How can a binder grip a surface where oily side chains sit among charged ones? The site on this DUF222 domain-containing protein from Nocardiaceae mixes leucines and valines with acidic residues and arginines. The binder is a nanobody, numbered sequentially along its chain. Every structure and binding effect here comes from computation, not experiment.

Target: MTDPSPAAVPSSTVPVTWPTEWPVDVRRIADATVDALAAVVAQDPIAFDEAVELLDRSDAAKAGNVHAEMVRSLLEEVYSDGLTGENVQEVLGRTVRGAEWLPSLDIAGFVEVLTGALGVTDVDEQSRSRPRPAHALLVVADLLAVRRSRAETYVRRALAEIHRAQTVEMP

Starting nanobody, the first incumbent: QVQLAESGGGLVQPGGSLRLSCSASGGNLELFRMGWYRQAPGKQRELVASITSVLITKTNYADSVKGRFTISRDNVEKRVYLEMNNLKPEDTAVYYCNAKLFRSEYWGQGTQVTVSS

Folding the sequences together gives this model.
Amino acid sequence: MTDPSPAAVPSSTVPVTWPTEWPVDVRRIADATVDALAAVVAQDPIAFDEAVELLDRSDAAKAGNVHAEMVRSLLEEVYSDGLTGENVQEVLGRTVRGAEWLPSLDIAGFVEVLTGALGVTDVDEQSRSRPRPAHALLVVADLLAVRRSRAETYVRRALAEIHRAQTVEMP
Amino acid sequence: QVQLAESGGGLVQPGGSLRLSCSASGGNLELFRMGWYRQAPGKQRELVASITSVLITKTNYADSVKGRFTISRDNVEKRVYLEMNNLKPEDTAVYYCNAKLFRSEYWGQGTQVTVSS
Repeated sequence: MTDPSPAAVPSSTVPVTWPTEWPVDVRRIADATVDALAAVVAQDPIAFDEAVELLDRSDAAKAGNVHAEMVRSLLEEVYSDGLTGENVQEVLGRTVRGAEWLPSLDIAGFVEVLTGALGVTDVDEQSRSRPRPAHALLVVADLLAVRRSRAETYVRRALAEIHRAQTVEMP
Repeated sequence: QVQLAESGGGLVQPGGSLRLSCSASGGNLELFRMGWYRQAPGKQRELVASITSVLITKTNYADSVKGRFTISRDNVEKRVYLEMNNLKPEDTAVYYCNAKLFRSEYWGQGTQVTVSS
């Protein structure tokens, strides 16, 4: 009688695409983000909740900045001919419908993700409320599906853009 | 891209009214957060009012102007307005139109409002 609990297979032998000079906490946010987005594709609520909990225990400002930058760049690329208010409403509607496999999430959170990524939220509102990872990642997942693109590409680009903004000619 | 020009400033007595207008050109203005800021001599520039219309219409007002000032926008005419009622000497400042989308932010050159008897 054999009880094969297969040893954990190491993940792909392909090197992780995250630059090794990133802090460990940043690389962990990137991994949890990719895991959450993969869970959305699989419609796996347990894997999604686990990845979101890791993000919730991380630096909320850093995770939020990554997700907001992913939404911003995806909006610009999906709607490269010109983003309209109707396009933003369509993203909201698809995201709400695409979240039906999960426990109820309030619509206001998706609105906060979209308005935050557009940069149109007032400063006082931003400091009082930050979009939660679950809302942000469901918006990202919708836009990735429309773009037919890999999550890793947009995580890398978000972090590169955040790094560039921190180092370009700033005092 | 976006260019902003303010008008409607001037001298008014306390208790009076003025309507500021901001004309905007370039860009798809329906997505922008539009706003009015003011700066009195020796003071920092402060938000007076803002309006965002994407997804839902939201307005925000500085506490000092709530109930007296109203921001509105006309996306067809590409204009933003600030209706100022019951003006006080404390409202004396240069008023600036502002537009923001993503990381882009644009400012007009300002219009002077003076409230004095």

Replacements always refer to the binder.

## Round 1

Can a variant with Leu31→Pro, Ser50→Tyr and Phe102→Trp out-bind the incumbent?

Result: No, it is predicted to fall far short. In the incumbent, Leu31 rests on the target's Leu83 and Thr84, Ser50 hydrogen-bonds to target Asp122, and Phe102 lies against target Arg72, Glu76, Leu83, Ala117 and Leu118. The variant has no reliable pose, and no single replacement can be blamed.

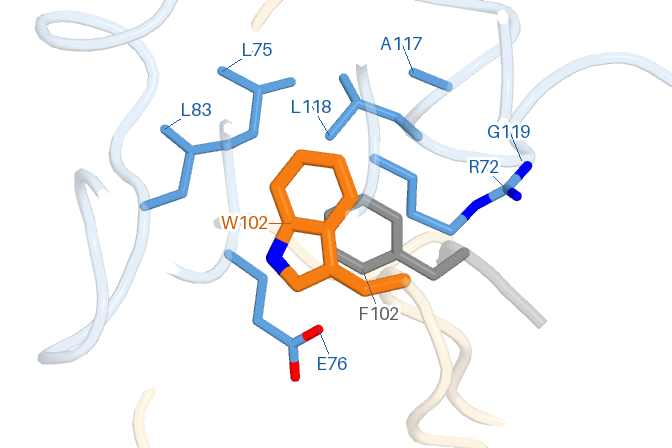
Phe102→Trp near Arg72, Glu76 and Leu118, with the old side chain gray, the new orange and target residues blue. Throughout, dashed lines are the polar contacts of just the one model drawn; some don't hold up in repeat predictions, and the text doesn't count them.

## Round 2

What is the binding outcome of Leu31→Phe, Ser50→Asp and Leu55→Ile?

Result: Predicted binding is severely impaired, with no dependable placement. The incumbent's Leu55, in CDR2, nestles among target Val88, Gln89, Leu92, Val111 and Leu114. Asp50 might repel target Asp122, but its effect is not isolated.

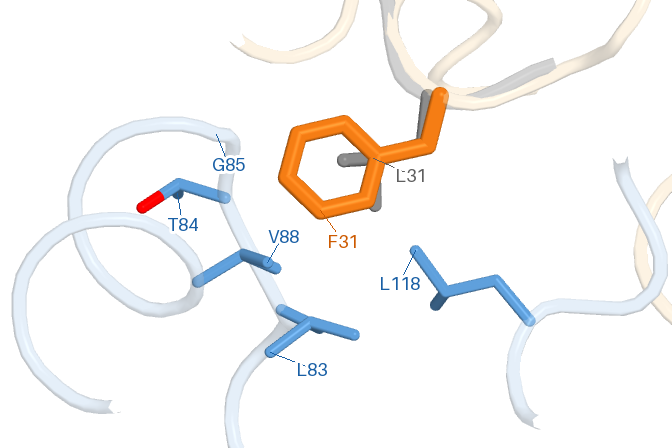
Leu31→Phe, overlaid on the incumbent's pose, near Leu83, Thr84 and Val88.

## Round 3

How would you characterise the impact of Leu31→Gln on the bound state?

Result: The modelled bound state is greatly destabilised. This CDR1 change alone leaves the pose uncertain, suggesting that a polar amide cannot replace leucine's nonpolar contact with target Leu83 and Thr84.

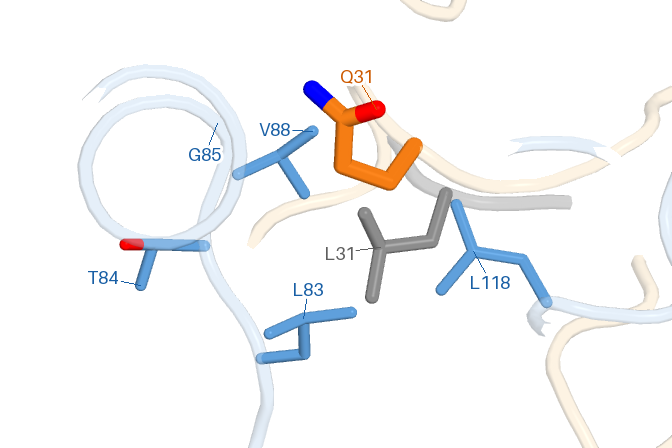
Leu31→Gln near Leu83, Thr84 and Val88.

## Round 4

Can Arg33→Lys, Leu55→Ile and Phe102→Trp together beat the incumbent?

Result: No, the prediction is roughly a tie, so the incumbent stays. Lys33 keeps arginine's contact with target Val120 and salt bridge to Asp122, adding a hydrogen bond to the Thr121 backbone. Ile55 loses target Leu114, while Trp102 trades target Ala117 for Leu75. Each replacement preserves its chemical class, which may explain the tolerance.

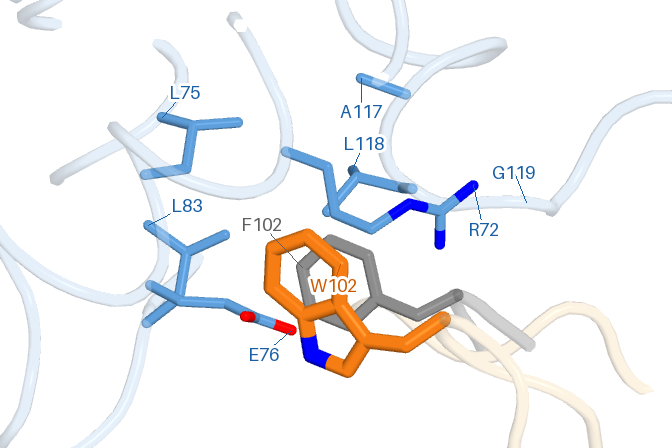
Phe102→Trp near Arg72, Leu75 and Leu118.

## Round 5

What does Lys100→Ser do to binding?

Result: Computed binding is badly impaired, and no convincing pose emerges. Lys100, in CDR3, only grazes target Gly119 and Val120, so its contacts do not explain the loss.

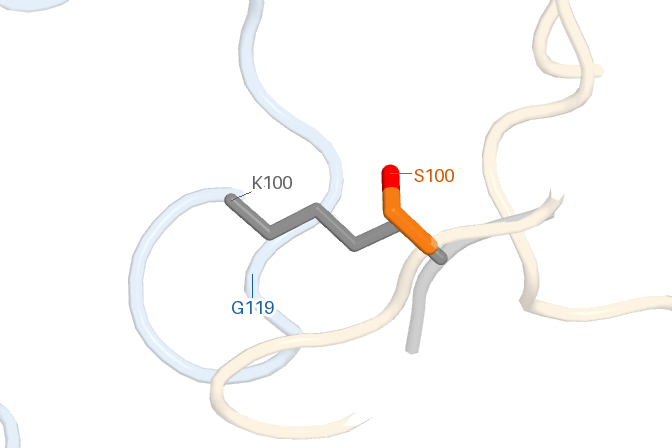
Lys100→Ser, overlaid on the incumbent's pose, near Gly119.

## Round 6

How do Leu31→His, Leu55→Tyr and Phe102→Thr affect the bound state?

Result: It is predicted to be strongly destabilised, with no trustworthy pose. Hydrophobic side chains that pack against the target all become more polar and change shape, but their separate effects are unknown.

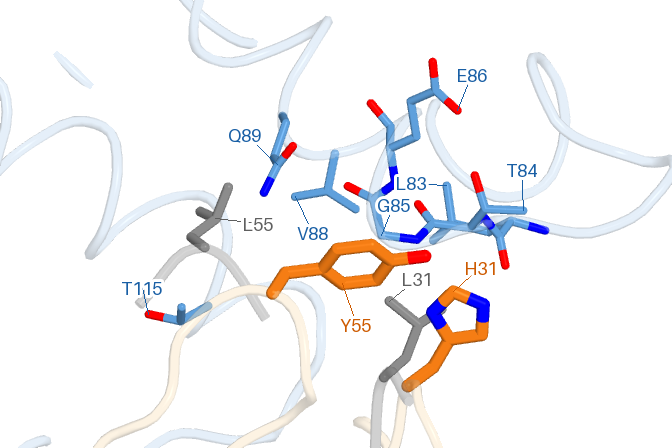
Leu55→Tyr and Leu31→His, overlaid on the incumbent's pose, near Leu83, Val88 and Gln89.

## Round 7

Can the Leu31→Arg, Ser50→Met, Phe102→Val variant out-bind the incumbent?

Result: No, it falls far short in the prediction and cannot be placed reliably. Arginine brings charge to a nonpolar contact, methionine lacks the hydroxyl that bonds to target Asp122, and valine lacks phenylalanine's reach. Any could contribute.

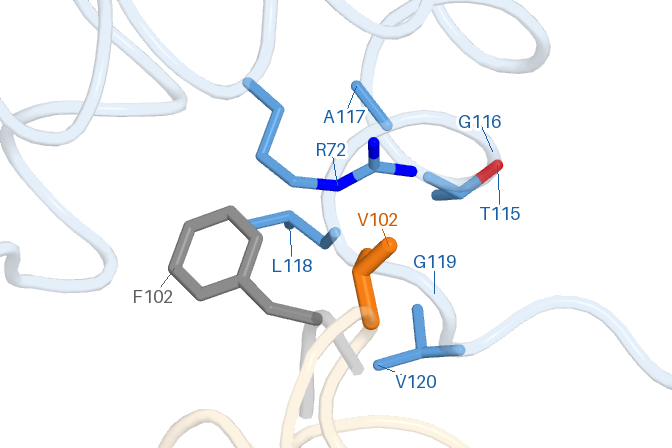
Phe102→Val, overlaid on the incumbent's pose, near Arg72, Ala117 and Leu118.

## Round 8

How would you describe binding after Thr52→Glu?

Result: Modelled binding is greatly impaired, with no settled pose. Thr52, in CDR2, touches target Val120 and hydrogen-bonds to its backbone. A carboxylate probably suits neither that oily side chain nor the nearby acidic Asp122.

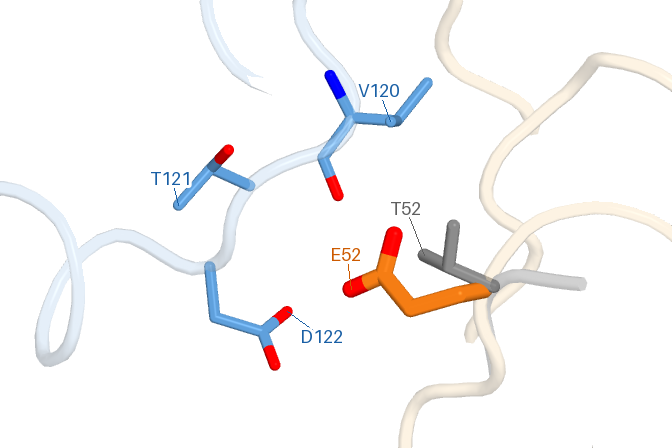
Thr52→Glu, overlaid on the incumbent's pose, near Val120, Thr121 and Asp122.

## Round 9

What impact does Thr52→Ile have on the bound state?

Result: The predicted bound state is stabilised, and this variant becomes the incumbent. Ile52 gives up the backbone hydrogen bond but still packs against target Val120. Nonpolar contact seems to matter more here than that bond, consistent with glutamate's result.

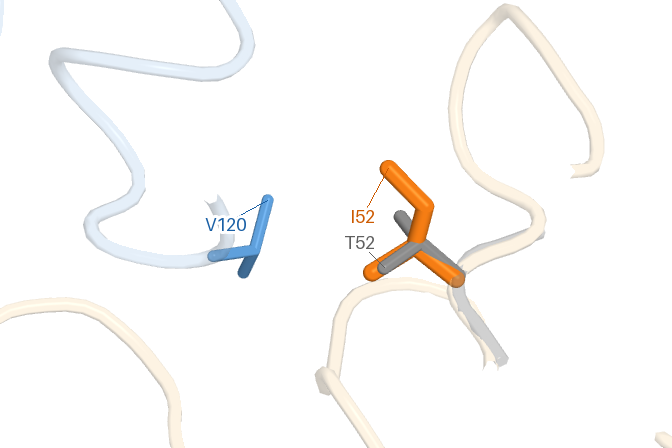
Thr52→Ile beside Val120.

## Round 10

Can Leu101→Ala improve on the incumbent?

Result: No, it is predicted to fall short. Leu101 packs against target Leu118, whereas alanine only brushes Leu118 and Val120. In this setting the lost packing apparently outweighs a new salt bridge from binder Arg103 to target Glu76.

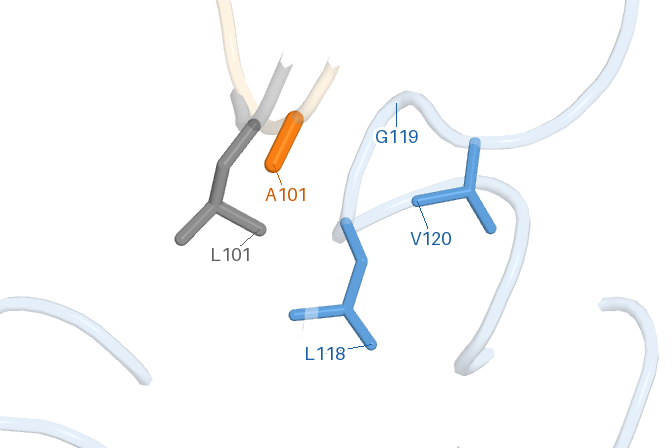
Leu101→Ala near Leu118, Gly119 and Val120.

## Round 11

What binding outcome follows from Leu31→Phe, Arg33→Asn and Lys58→Asp?

Result: Expected binding is severely impaired, and the pose is unresolved. The incumbent's Arg33 and Lys58 form salt bridges with target Asp122 and Glu125, respectively. Removing one charge and reversing the other could hurt, but so could Phe31.

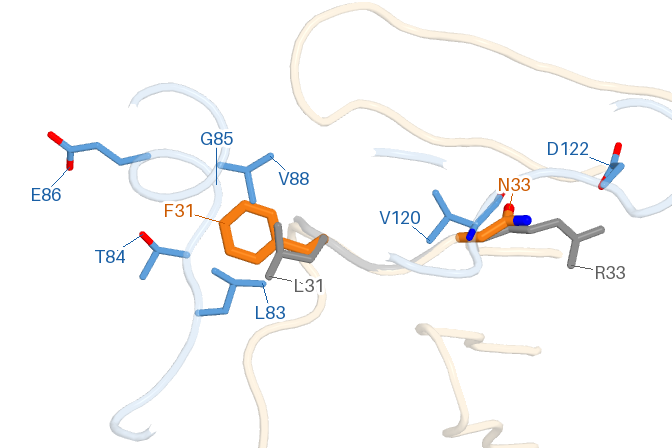
Leu31→Phe and Arg33→Asn, overlaid on the incumbent's pose, near Leu83, Val120 and Asp122.

## Round 12

How does the bound state respond to Leu55→Phe, Phe102→Tyr and Arg103→Ser?

Result: The computed bound state is destabilised. Phe55 adds contact with target Thr115, and Tyr102 loses Leu83. Ser103 gives up arginine's salt bridges to target Glu69 and Glu161, while binder Asn60 loses its hydrogen bond to Asp122. These polar losses are a plausible cause, though none is tested alone.

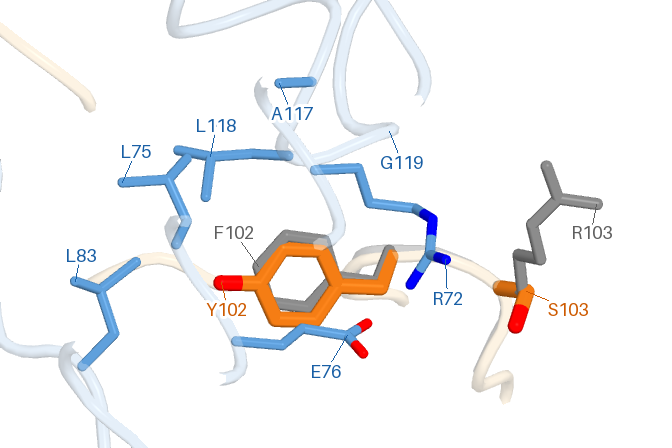
Phe102→Tyr and Arg103→Ser near Arg72, Glu76 and Leu118.

## Round 13

Can the Leu31→Tyr variant out-bind the incumbent?

Result: No, it is predicted to fall far short, without a credible pose. Tyrosine may be too bulky or polar for the spot beside target Leu83 and Thr84. With glutamine's result, this suggests that both leucine's shape and its oiliness matter.

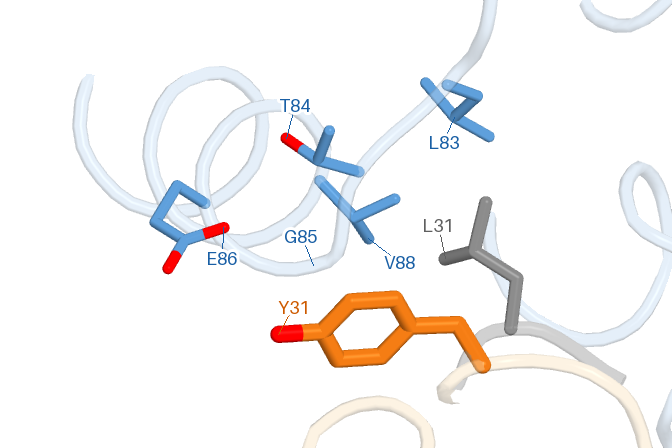
Leu31→Tyr near Leu83, Thr84 and Val88.

## Round 14

What happens to binding with Leu101→Ala, Phe102→Tyr and Ser104→Arg?

Result: Predicted binding improves, making this the new incumbent. Tyr102 keeps the contact with target Arg72 and the backbone hydrogen bond to Leu118. It sheds other packing but hydrogen-bonds to target Glu69, which loses its salt bridge with binder Arg103. Ala101 makes only glancing contact, and position 104 has no steady partner before or after. Since Ala101 alone was unfavourable, its companions presumably compensate, but neither can take sole credit.

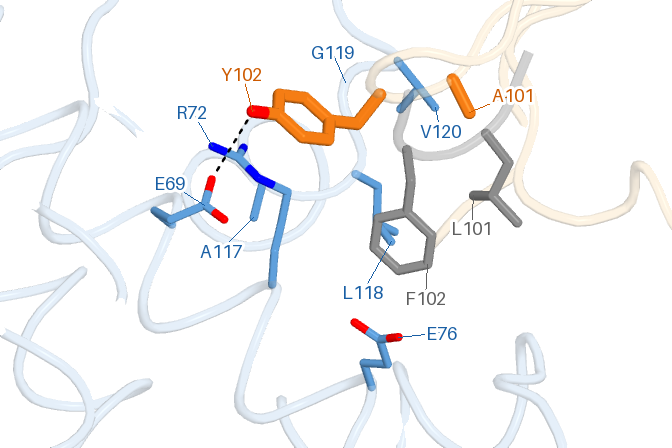
Phe102→Tyr and Leu101→Ala near Glu69, Arg72 and Leu118.

## Round 15

How would you characterise the impact of Tyr102→Gln on the bound state?

Result: The modelled bound state is greatly destabilised. Gln102 still touches target Arg72, now hydrogen-bonding to it, and keeps the backbone bond to Leu118, but loses the bond to Glu69. Although binder Arg103 regains Glu69, a flexible amide apparently cannot stand in for the aromatic ring.

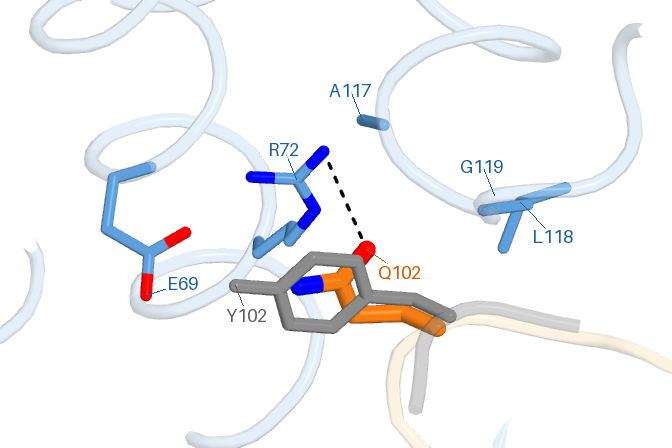
Tyr102→Gln near Glu69, Arg72 and Leu118.

## Round 16

Can Phe32→Leu beat the incumbent?

Result: No, it about ties in the prediction and is not kept. Either CDR1 side chain only skims target Val120, which probably explains the indifference.

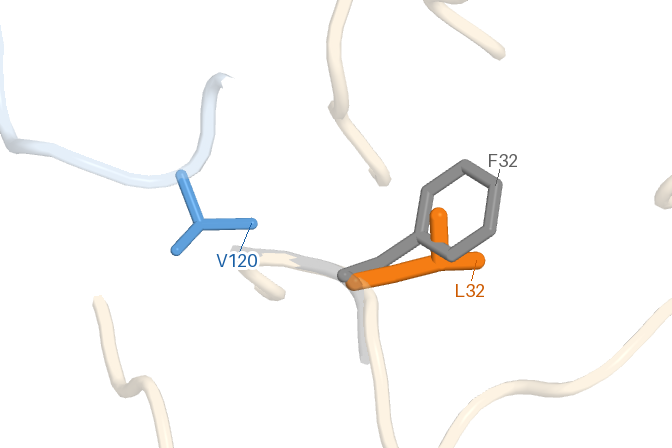
Phe32→Leu near Val120.

## What the target wants

The best design is the round 14 variant, carrying Thr52→Ile, Leu101→Ala, Phe102→Tyr and Ser104→Arg. It is predicted to bind far better than the start, with a confidently modelled interface.

Final sequence: QVQLAESGGGLVQPGGSLRLSCSASGGNLELFRMGWYRQAPGKQRELVASIISVLITKTNYADSVKGRFTISRDNVEKRVYLEMNNLKPEDTAVYYCNAKAYRREYWGQGTQVTVSS

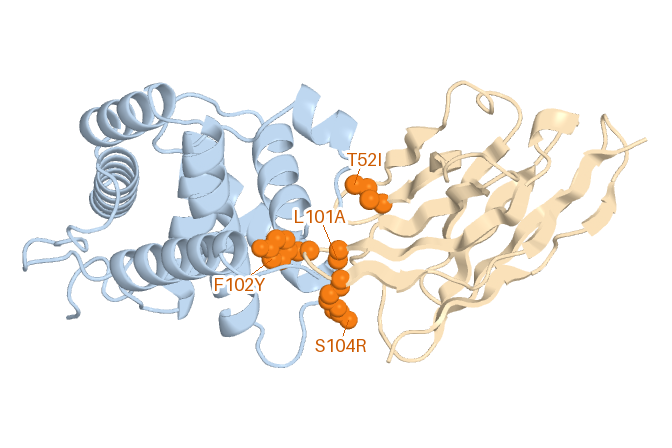
The final complex, with the target pale blue, the binder pale orange and changed side chains as orange spheres.

The predictions favour aliphatic side chains on the target's oily patches: Leu31 against Leu83, Thr84 and Val88, Ile52 against Val120, and Leu55 among Val88, Leu92, Val111 and Leu114. At binder position 102 they favour an aromatic ring against target Arg72, with a backbone bond to Leu118 and, in the best design, a hydrogen bond to Glu69.

The target's acids are met by positive charges and hydrogen-bond donors: binder Arg33, Ser50 and Asn60 at Asp122, Lys58 at Glu125, and Arg103 at Glu161. None of these is tested alone, so their individual importance is less certain.

The predictions argue against polar or bulky replacements for Leu31, an acid at position 52, glutamine at 102, serine at 100 despite that position's light contact, and shrinking Leu101 without accompanying changes.